# Exploring a minibinder for sepiapterin reductase

The starting design is a helical minibinder of 75 residues that rests against sepiapterin reductase from Thripinae, mainly through its first two helices and the loop between them. All structures and outcomes here come from computation, and none is a laboratory measurement.

Target sequence: MVTGVFDNFVPVHPHASPDAASRTNMPGGTLQPFWGQKTFCVLTGGSQGIGRRFAIEFGRKFGKESVLLLLARNAQGLQETRAKVLEANPDITVVCIPTDLAKGGAELFRSVIINGLGEAKAAPGDFQLAFIVHNAGSLGNVGPGVAEMNDSEEWSEFLTLNITSTAVLNSEFLKVFPENSVPNRTVINITSLCAIQPFISMGQYCVSKAAREMFFKVLAEENPSLDVLSYSPGPVDTDMTVSIINNTRDAKARQIFIDMKEKKTIVTCEQTTERVMQVLSNKKYKSGQRVDYFDEGY

Starting binder: SSFLEILKDAFKDLRNGKSNYPISWLIRSFSPAMSLDELKEALKELKEIYKENKNPYIKKDIELLERLIKKKEKQ

Here is the predicted structure of the unmutated complex.
Amino acid sequence: MVTGVFDNFVPVHPHASPDAASRTNMPGGTLQPFWGQKTFCVLTGGSQGIGRRFAIEFGRKFGKESVLLLLARNAQGLQETRAKVLEANPDITVVCIPTDLAKGGAELFRSVIINGLGEAKAAPGDFQLAFIVHNAGSLGNVGPGVAEMNDSEEWSEFLTLNITSTAVLNSEFLKVFPENSVPNRTVINITSLCAIQPFISMGQYCVSKAAREMFFKVLAEENPSLDVLSYSPGPVDTDMTVSIINNTRDAKARQIFIDMKEKKTIVTCEQTTERVMQVLSNKKYKSGQRVDYFDEGY
Amino acid sequence: SSFLEILKDAFKDLRNGKSNYPISWLIRSFSPAMSLDELKEALKELKEIYKENKNPYIKKDIELLERLIKKKEKQ
Repeated sequence: MVTGVFDNFVPVHPHASPDAASRTNMPGGTLQPFWGQKTFCVLTGGSQGIGRRFAIEFGRKFGKESVLLLLARNAQGLQETRAKVLEANPDITVVCIPTDLAKGGAELFRSVIINGLGEAKAAPGDFQLAFIVHNAGSLGNVGPGVAEMNDSEEWSEFLTLNITSTAVLNSEFLKVFPENSVPNRTVINITSLCAIQPFISMGQYCVSKAAREMFFKVLAEENPSLDVLSYSPGPVDTDMTVSIINNTRDAKARQIFIDMKEKKTIVTCEQTTERVMQVLSNKKYKSGQRVDYFDEGY
Repeated sequence: SSFLEILKDAFKDLRNGKSNYPISWLIRSFSPAMSLDELKEALKELKEIYKENKNPYIKKDIELLERLIKKKEKQ
């Protein structure tokens, strides 16, 4: 009987958020605030846009002697972000490593994490929070429909950047910060409405974000001690939005973004960053859950 | 164009079954500046479209508008 087997399958509901239980066990009897901890943070895509704002505002709230490791291709953009972070919080170390995630592998990703620790003369156990923000990604080709996309090499390159690199970097991060190495481990996957709703002309992007959301749901299921969040930042005014406006084949998609920009209702990098910082502070999500900028109660 | 006029124009594309773009972003980003009467007019329009096009994402947008209206009625 199939129904009886599924009713008894514990892994459907095996994990509670491990952070809920750990928060009640802190010395002094109160929850440990997410912000203000001595943090080792890895942030991908930090040279511009949402990633730059994440770096600045998260960095502003990190505890003394925290380390922020910034990975992106654009070396100058990373240095600009570093300067802004240090202006907001001079008490942390910011390490910029220009990196093409599409060309990285386990060895490279391990080495950049170790280099970040080395720059701060720190060991993994020195931190209260190990924090990784998977923000890097690309739109893919926003011209054709998916039925027209027949270039296997182009697909492979897109998926390598957006999915493979994320999975491998995440694995190497968690090897450096395994269970019980630090009090708290938090993983953020930056996702999109595109992960759960199909949009014309954005097929590769939808596929990449859907795949990443499922990957991090599995990660959370397998690792009850991890705090995993998939955050959907909303329609943010960035170069990605400009690229959609300029390059999409769908005139209605273009017009929707134009209308939001002209009415000044499009989300800013500052707004979506403030929102995810509230979500992380409130911890009202279950590990592996998706939370959108517009969702209430988080 | 007003917020309501922009929404109704976007809704017209749903009627023909050709749009699956994020109308929910327009609804969510515009609704704070819209009156209760404007939100109810948008809901009425979208329900008429749903009668002609049973797209599940239109249904989700109807449910979204209903929640926003209910929230604004409590203010």

On binder helix 2, Trp25 sits among the target's nonpolar Leu193, Pro235, Phe257 and Met260, while binder Ser29 hydrogen-bonds to target Thr265. The binder's Phe3 and Phe30 lie against target Lys263 and Thr265, and its connecting loop meets target Phe199, Ile200 and Ile256. Helix 4 adds further contacts.

Each candidate carries substitutions in the binder and is compared with the baseline, the best design up to that point.

## 1. What does F3G/W25Y/R28Q/K71H do to the starting design?

Result: Predicted affinity decreases sharply. The candidate cannot be placed reliably on the target, so only the old contacts offer clues. Glycine removes the Phe3 ring, tyrosine brings a smaller, more polar ring to Trp25's nonpolar site, and glutamine shortens the side chain lying on target Phe294. Histidine, usually uncharged, is unlikely to keep Lys71's salt bridge to target Glu296. Any of these could contribute.

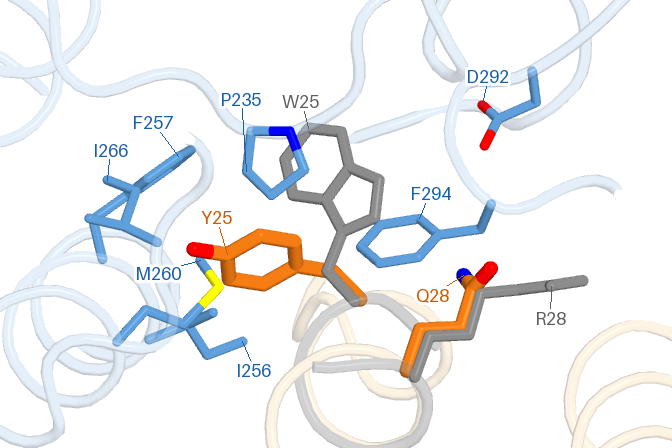
W25Y and R28Q are overlaid on the baseline pose near target Pro235, Phe257, Met260 and Phe294, with old side chains gray, new ones orange and target residues blue. In every panel, a dashed line is a polar contact in that particular model; the text goes by what most predictions agree on, which may be fewer bonds.

## 2. How does I23Q/K51E fare?

Result: Predicted binding is reduced. Binder Ile23 only grazes target Ile256, Gln23 makes no lasting contact, and position 51 stays clear of the target with either charge. Elsewhere, binder Lys71 stops packing against target Glu296, although Trp25 gains target Phe199 and new hydrogen bonds reach the target backbone. These mixed changes do not explain the decline.

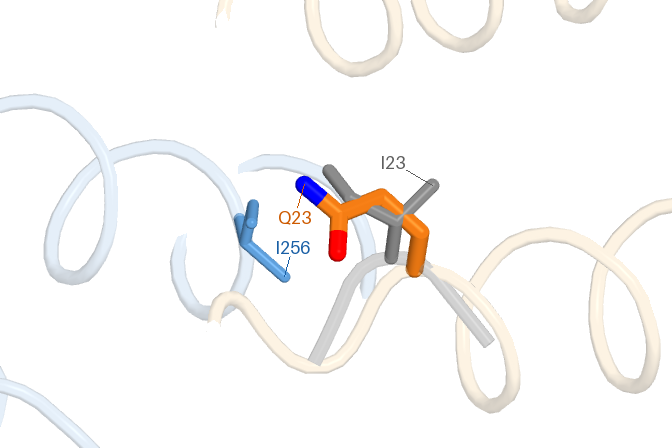
I23Q is shown beside target Ile256.

## 3. What happens with L26I/R28T?

Result: There is a large decrease in predicted affinity, and no dependable pose emerges. In the baseline, binder Leu26 touches target Ile256 and binder Arg28 lies against target Phe294. Both replacements branch close to the backbone, which can strain a helix, and threonine lacks arginine's reach. Either effect might unsettle helix 2.

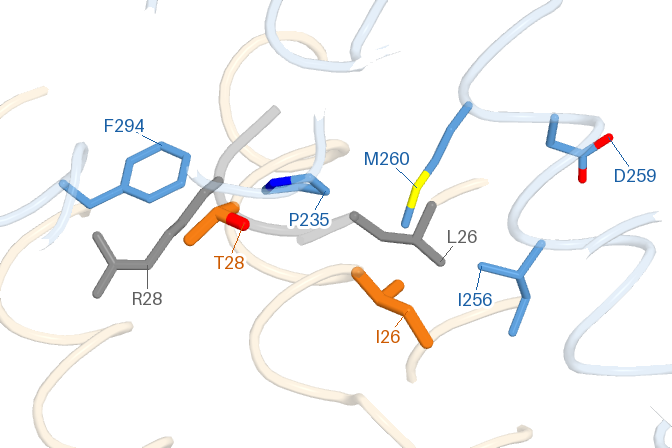
L26I and R28T appear with target Ile256, Met260 and Phe294.

## 4. How does F3D/I6L/R28E/S29K compare?

Result: Predicted binding is greatly reduced, leaving the binder's placement uncertain. Aspartate puts a charge where Phe3 offered a flat packing surface, and leucine reshapes the side chain meeting target Asp259 and Lys263. Binder Glu28 may be repelled by target Asp292, while lysine may be too long for Ser29's place beside target Thr265. Their effects cannot be separated.

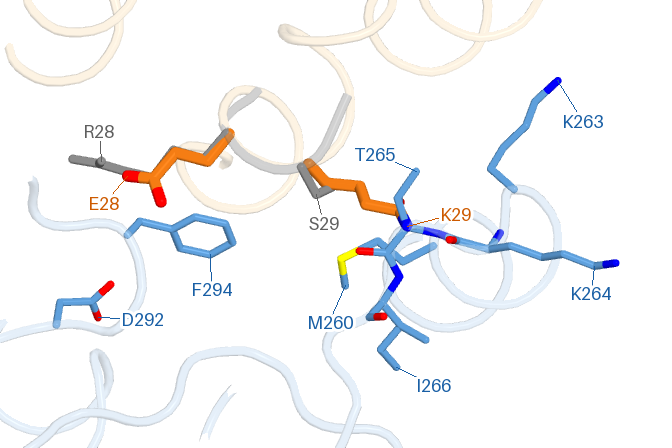
S29K and R28E are superimposed on the baseline pose near target Thr265, Asp292 and Phe294.

## 5. What follows from S1F/D9N/S29D/K71R?

Result: Predicted affinity decreases steeply, with no trustworthy pose to inspect. Binder Ser1 bonds to target Lys263 through its backbone, which phenylalanine also offers. Binder Asp9 has no stable target contact, and K71R keeps the positive charge. That makes S29D a plausible but unproven cause, since it puts a charged group where a small hydroxyl fits against target Thr265 and Phe294.

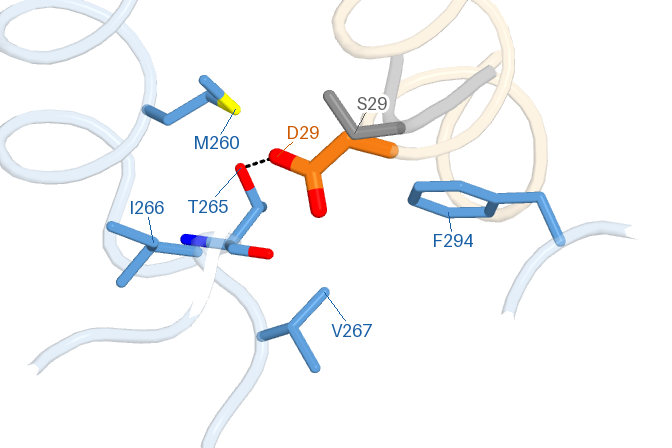
S29D is shown among target Met260, Thr265 and Phe294.

## 6. What is the effect of P22E/L26M/F30A/K71Q?

Result: This candidate's predicted binding is much reduced, and its position is unresolved. Glutamate brings charge to the spot where Pro22 meets the target's nonpolar Phe199 and Ile256, and methionine gives Ile256 a more flexible partner. Alanine removes the Phe30 ring, while glutamine cannot form a salt bridge with target Glu296. Several losses may add up.

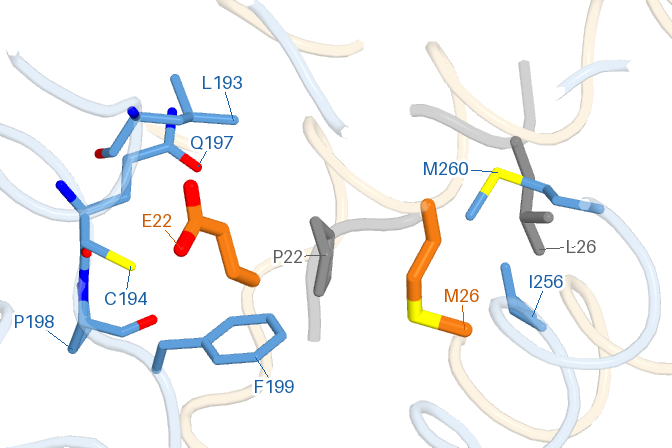
P22E and L26M appear alongside target Phe199, Ile256 and Met260.

## 7. Where does K8R/A10V/P22G/S31A lead?

Result: Predicted affinity increases, and all these substitutions pass into the new baseline. Binder positions 8, 10 and 31 have no persistent target contact before or after. Gly22 only brushes target Phe199 and Ile256, where proline packed. However, binder Asn20 gains a hydrogen bond between its backbone and that of target Ile200, and Trp25 now reaches target Cys194 and Phe199.

Glycine's flexibility may let the loop and helix 2 settle differently, though no candidate tests it alone. The gain comes even as binder Lys71 loses its contacts with target Glu296, and binder Asp13 keeps only its salt bridge to target Lys252.

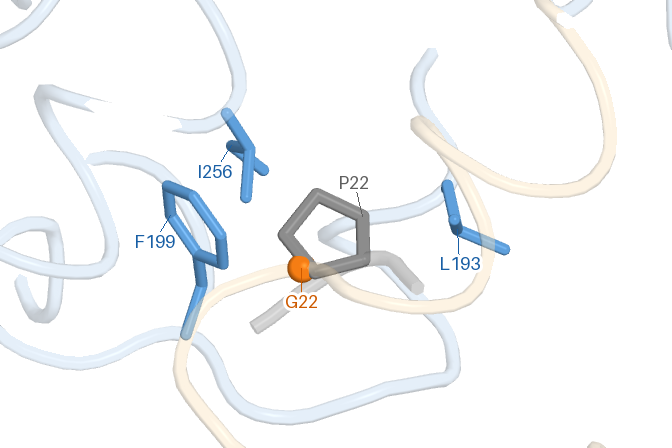
P22G is shown with target Leu193, Phe199 and Ile256.

## 8. What does F3N/D13S do to this baseline?

Result: Predicted binding is strongly reduced, and no clear docking arrangement is found. Small, polar asparagine is probably a poor stand-in for Phe3's ring against target Lys263 and Thr265. Serine also removes the charge that paired Asp13 with target Lys252. Either change could loosen helix 1.

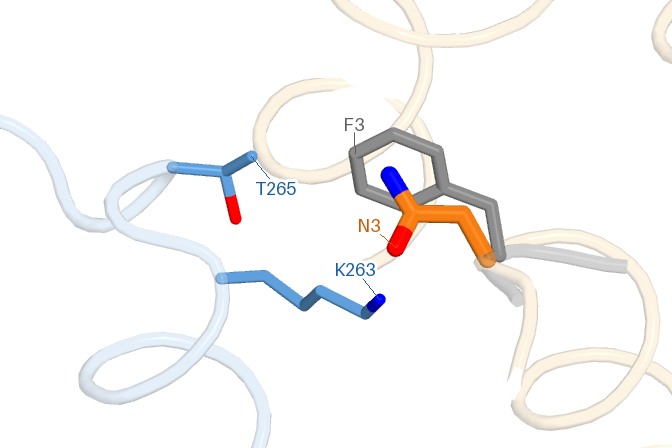
F3N is overlaid on the baseline pose beside target Lys263 and Thr265.

## 9. How does W25F/S29E/Y57E/R67E turn out?

Result: Predicted affinity decreases greatly, and the new contacts cannot be read with confidence. Phenylalanine offers less surface than Trp25 to the target's nonpolar patch. Glutamates replace binder Ser29, which bonds to target Thr265, and binder Tyr57, which meets target Ile196 and Gln197. R67E turns a salt bridge with target Glu296 into a likely repulsion.

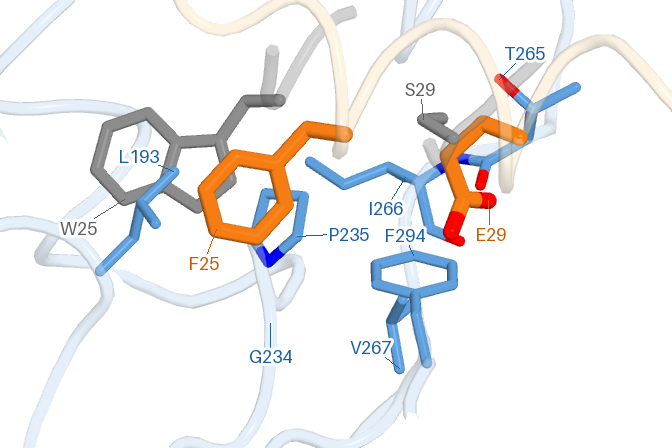
W25F and S29E are placed on the baseline pose near target Leu193, Pro235 and Thr265.

## 10. What comes of F3A/R28K?

Result: Predicted binding is reduced by a wide margin. Binder Ala3 scarcely reaches target Lys263 and no longer meets Thr265. Binder Lys28 still rests on target Phe294 and adds a hydrogen bond to its backbone. The binder also shifts: its Asn20 lets go of target Ile200, and its Tyr21 trades target Lys252 for Gln197 and Pro198. Losing the Phe3 ring is a reasonable explanation, but R28K may share responsibility.

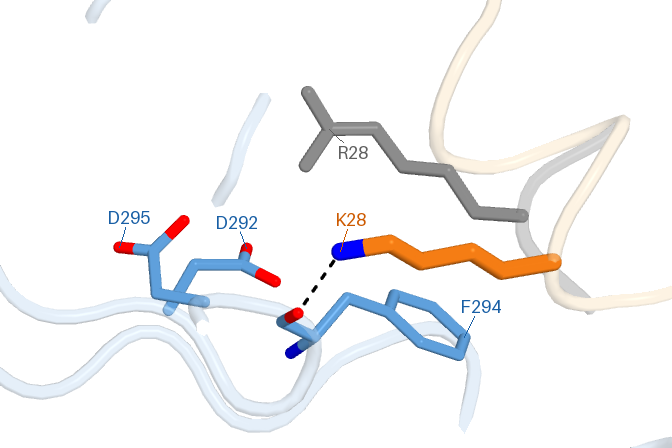
R28K appears with target Asp292, Phe294 and Asp295.

## 11. What difference does S24G/W25F make?

Result: A steep decrease in predicted affinity follows, without a reliable pose. Binder Ser24 only skims target Leu193 and Gln197, but glycine there could weaken helix 2. Phenylalanine, though aromatic, may be too small to span the target surface that Trp25 covers, including Leu193, Phe199 and Phe257.

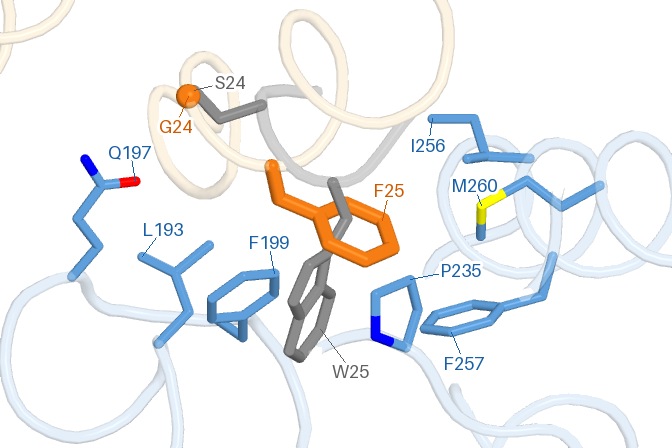
W25F and S24G are shown near target Leu193, Gln197, Phe199 and Phe257.

## 12. How does W25F/S29E behave as a pair?

Result: Predicted binding is again greatly reduced, and the pose remains undetermined. Binder Tyr57 and Arg67 are intact, so this pair from candidate 9 suffices for a large loss. The smaller ring may leave nonpolar surface uncovered, and glutamate may crowd target Met260 and Thr265. Neither substitution is tested alone.

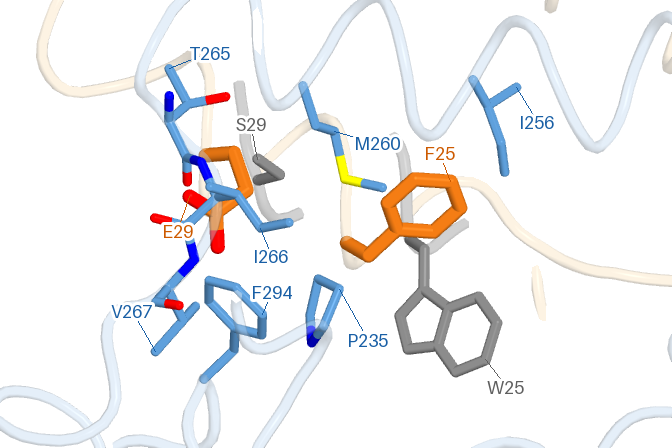
W25F and S29E are superimposed on the baseline pose with target Pro235, Met260 and Thr265.

## 13. What happens with I23F/K51E?

Result: Predicted binding is greatly improved, and both substitutions join the baseline. Neither new side chain contacts the target consistently. Nearby, binder Ser19 now touches target Ile200, and binder Asn20 exchanges its packing on Ile200 for hydrogen bonds to target Gln197 and the Pro198 backbone. Binder Tyr57 loses its hold on target Ile196.

Candidate 2 also carries K51E yet fares worse, which points toward position 23, although the baselines differ. A large nonpolar side chain there may support the loop from within the binder in a way glutamine cannot.

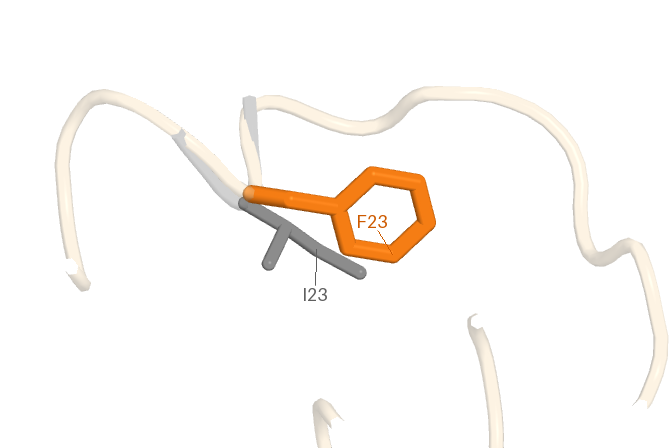
I23F is shown with no target residue close enough to draw.

## 14. How does L26P/F30I compare?

Result: Predicted affinity decreases substantially. Binder Pro26 still touches target Ile256, but Ile30 meets target Met260 in place of Asp259, Lys263 and Thr265. In the loop, binder Ser19 loses target Ile200, and Asn20 loses target Gln197 and Phe199. Proline cannot donate a backbone hydrogen bond and may distort helix 2, while the missing Phe30 ring could also matter.

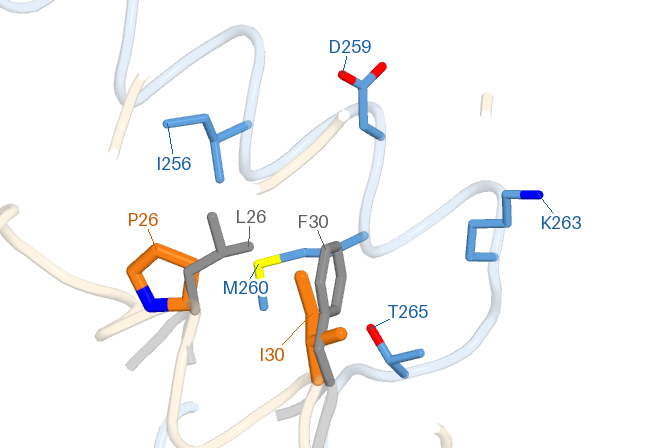
F30I and L26P appear with target Ile256, Met260, Lys263 and Thr265.

## The best design

Candidate 13 is best overall. It carries K8R/A10V/P22G/I23F/S31A/K51E, has a confidently modelled interface, and shows greatly improved predicted binding over the start.

Final binder: SSFLEILRDVFKDLRNGKSNYGFSWLIRSFAPAMSLDELKEALKELKEIYEENKNPYIKKDIELLERLIKKKEKQ

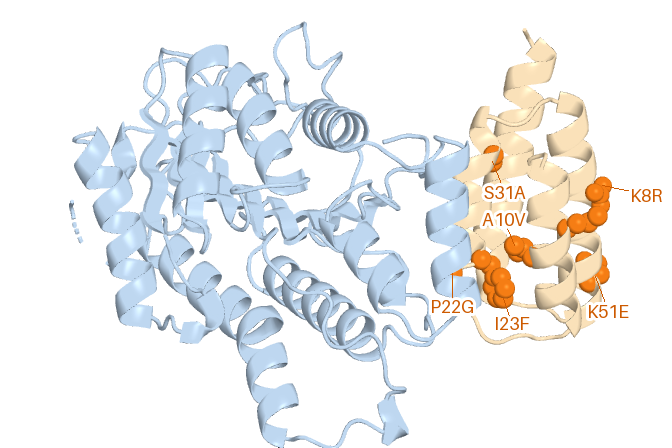
The final complex shows the target in pale blue and the binder in pale orange, with side chains that differ from the start as orange spheres.

## What does this target want from a binder?

Because substitutions always come in groups here, preferences at single positions are inferences. The predictions favor a broad Trp25 ring on the nonpolar patch around target Leu193, Phe199 and Phe257. They also favor a small, hydrogen-bonding Ser29 at target Thr265, aromatic Phe3 and Phe30 against target Lys263 and Thr265, and Leu26 on target Ile256.

In the favored loop, binder Asn20 hydrogen-bonds to target Gln197, Pro198 and Ile200, possibly helped by flexible Gly22 and bulky Phe23. Complementary charges complete the interface: binder Asp13 pairs with target Lys252, and binder Arg28, Lys60 and Arg67 with target Asp292, Asp295 and Glu296, respectively.

The predictions disfavor combinations that shrink the binder's aromatic side chains at 3, 25 or 30, put a charge at 29, face the target's acidic stretch with glutamates, or introduce glycine or proline within helix 2.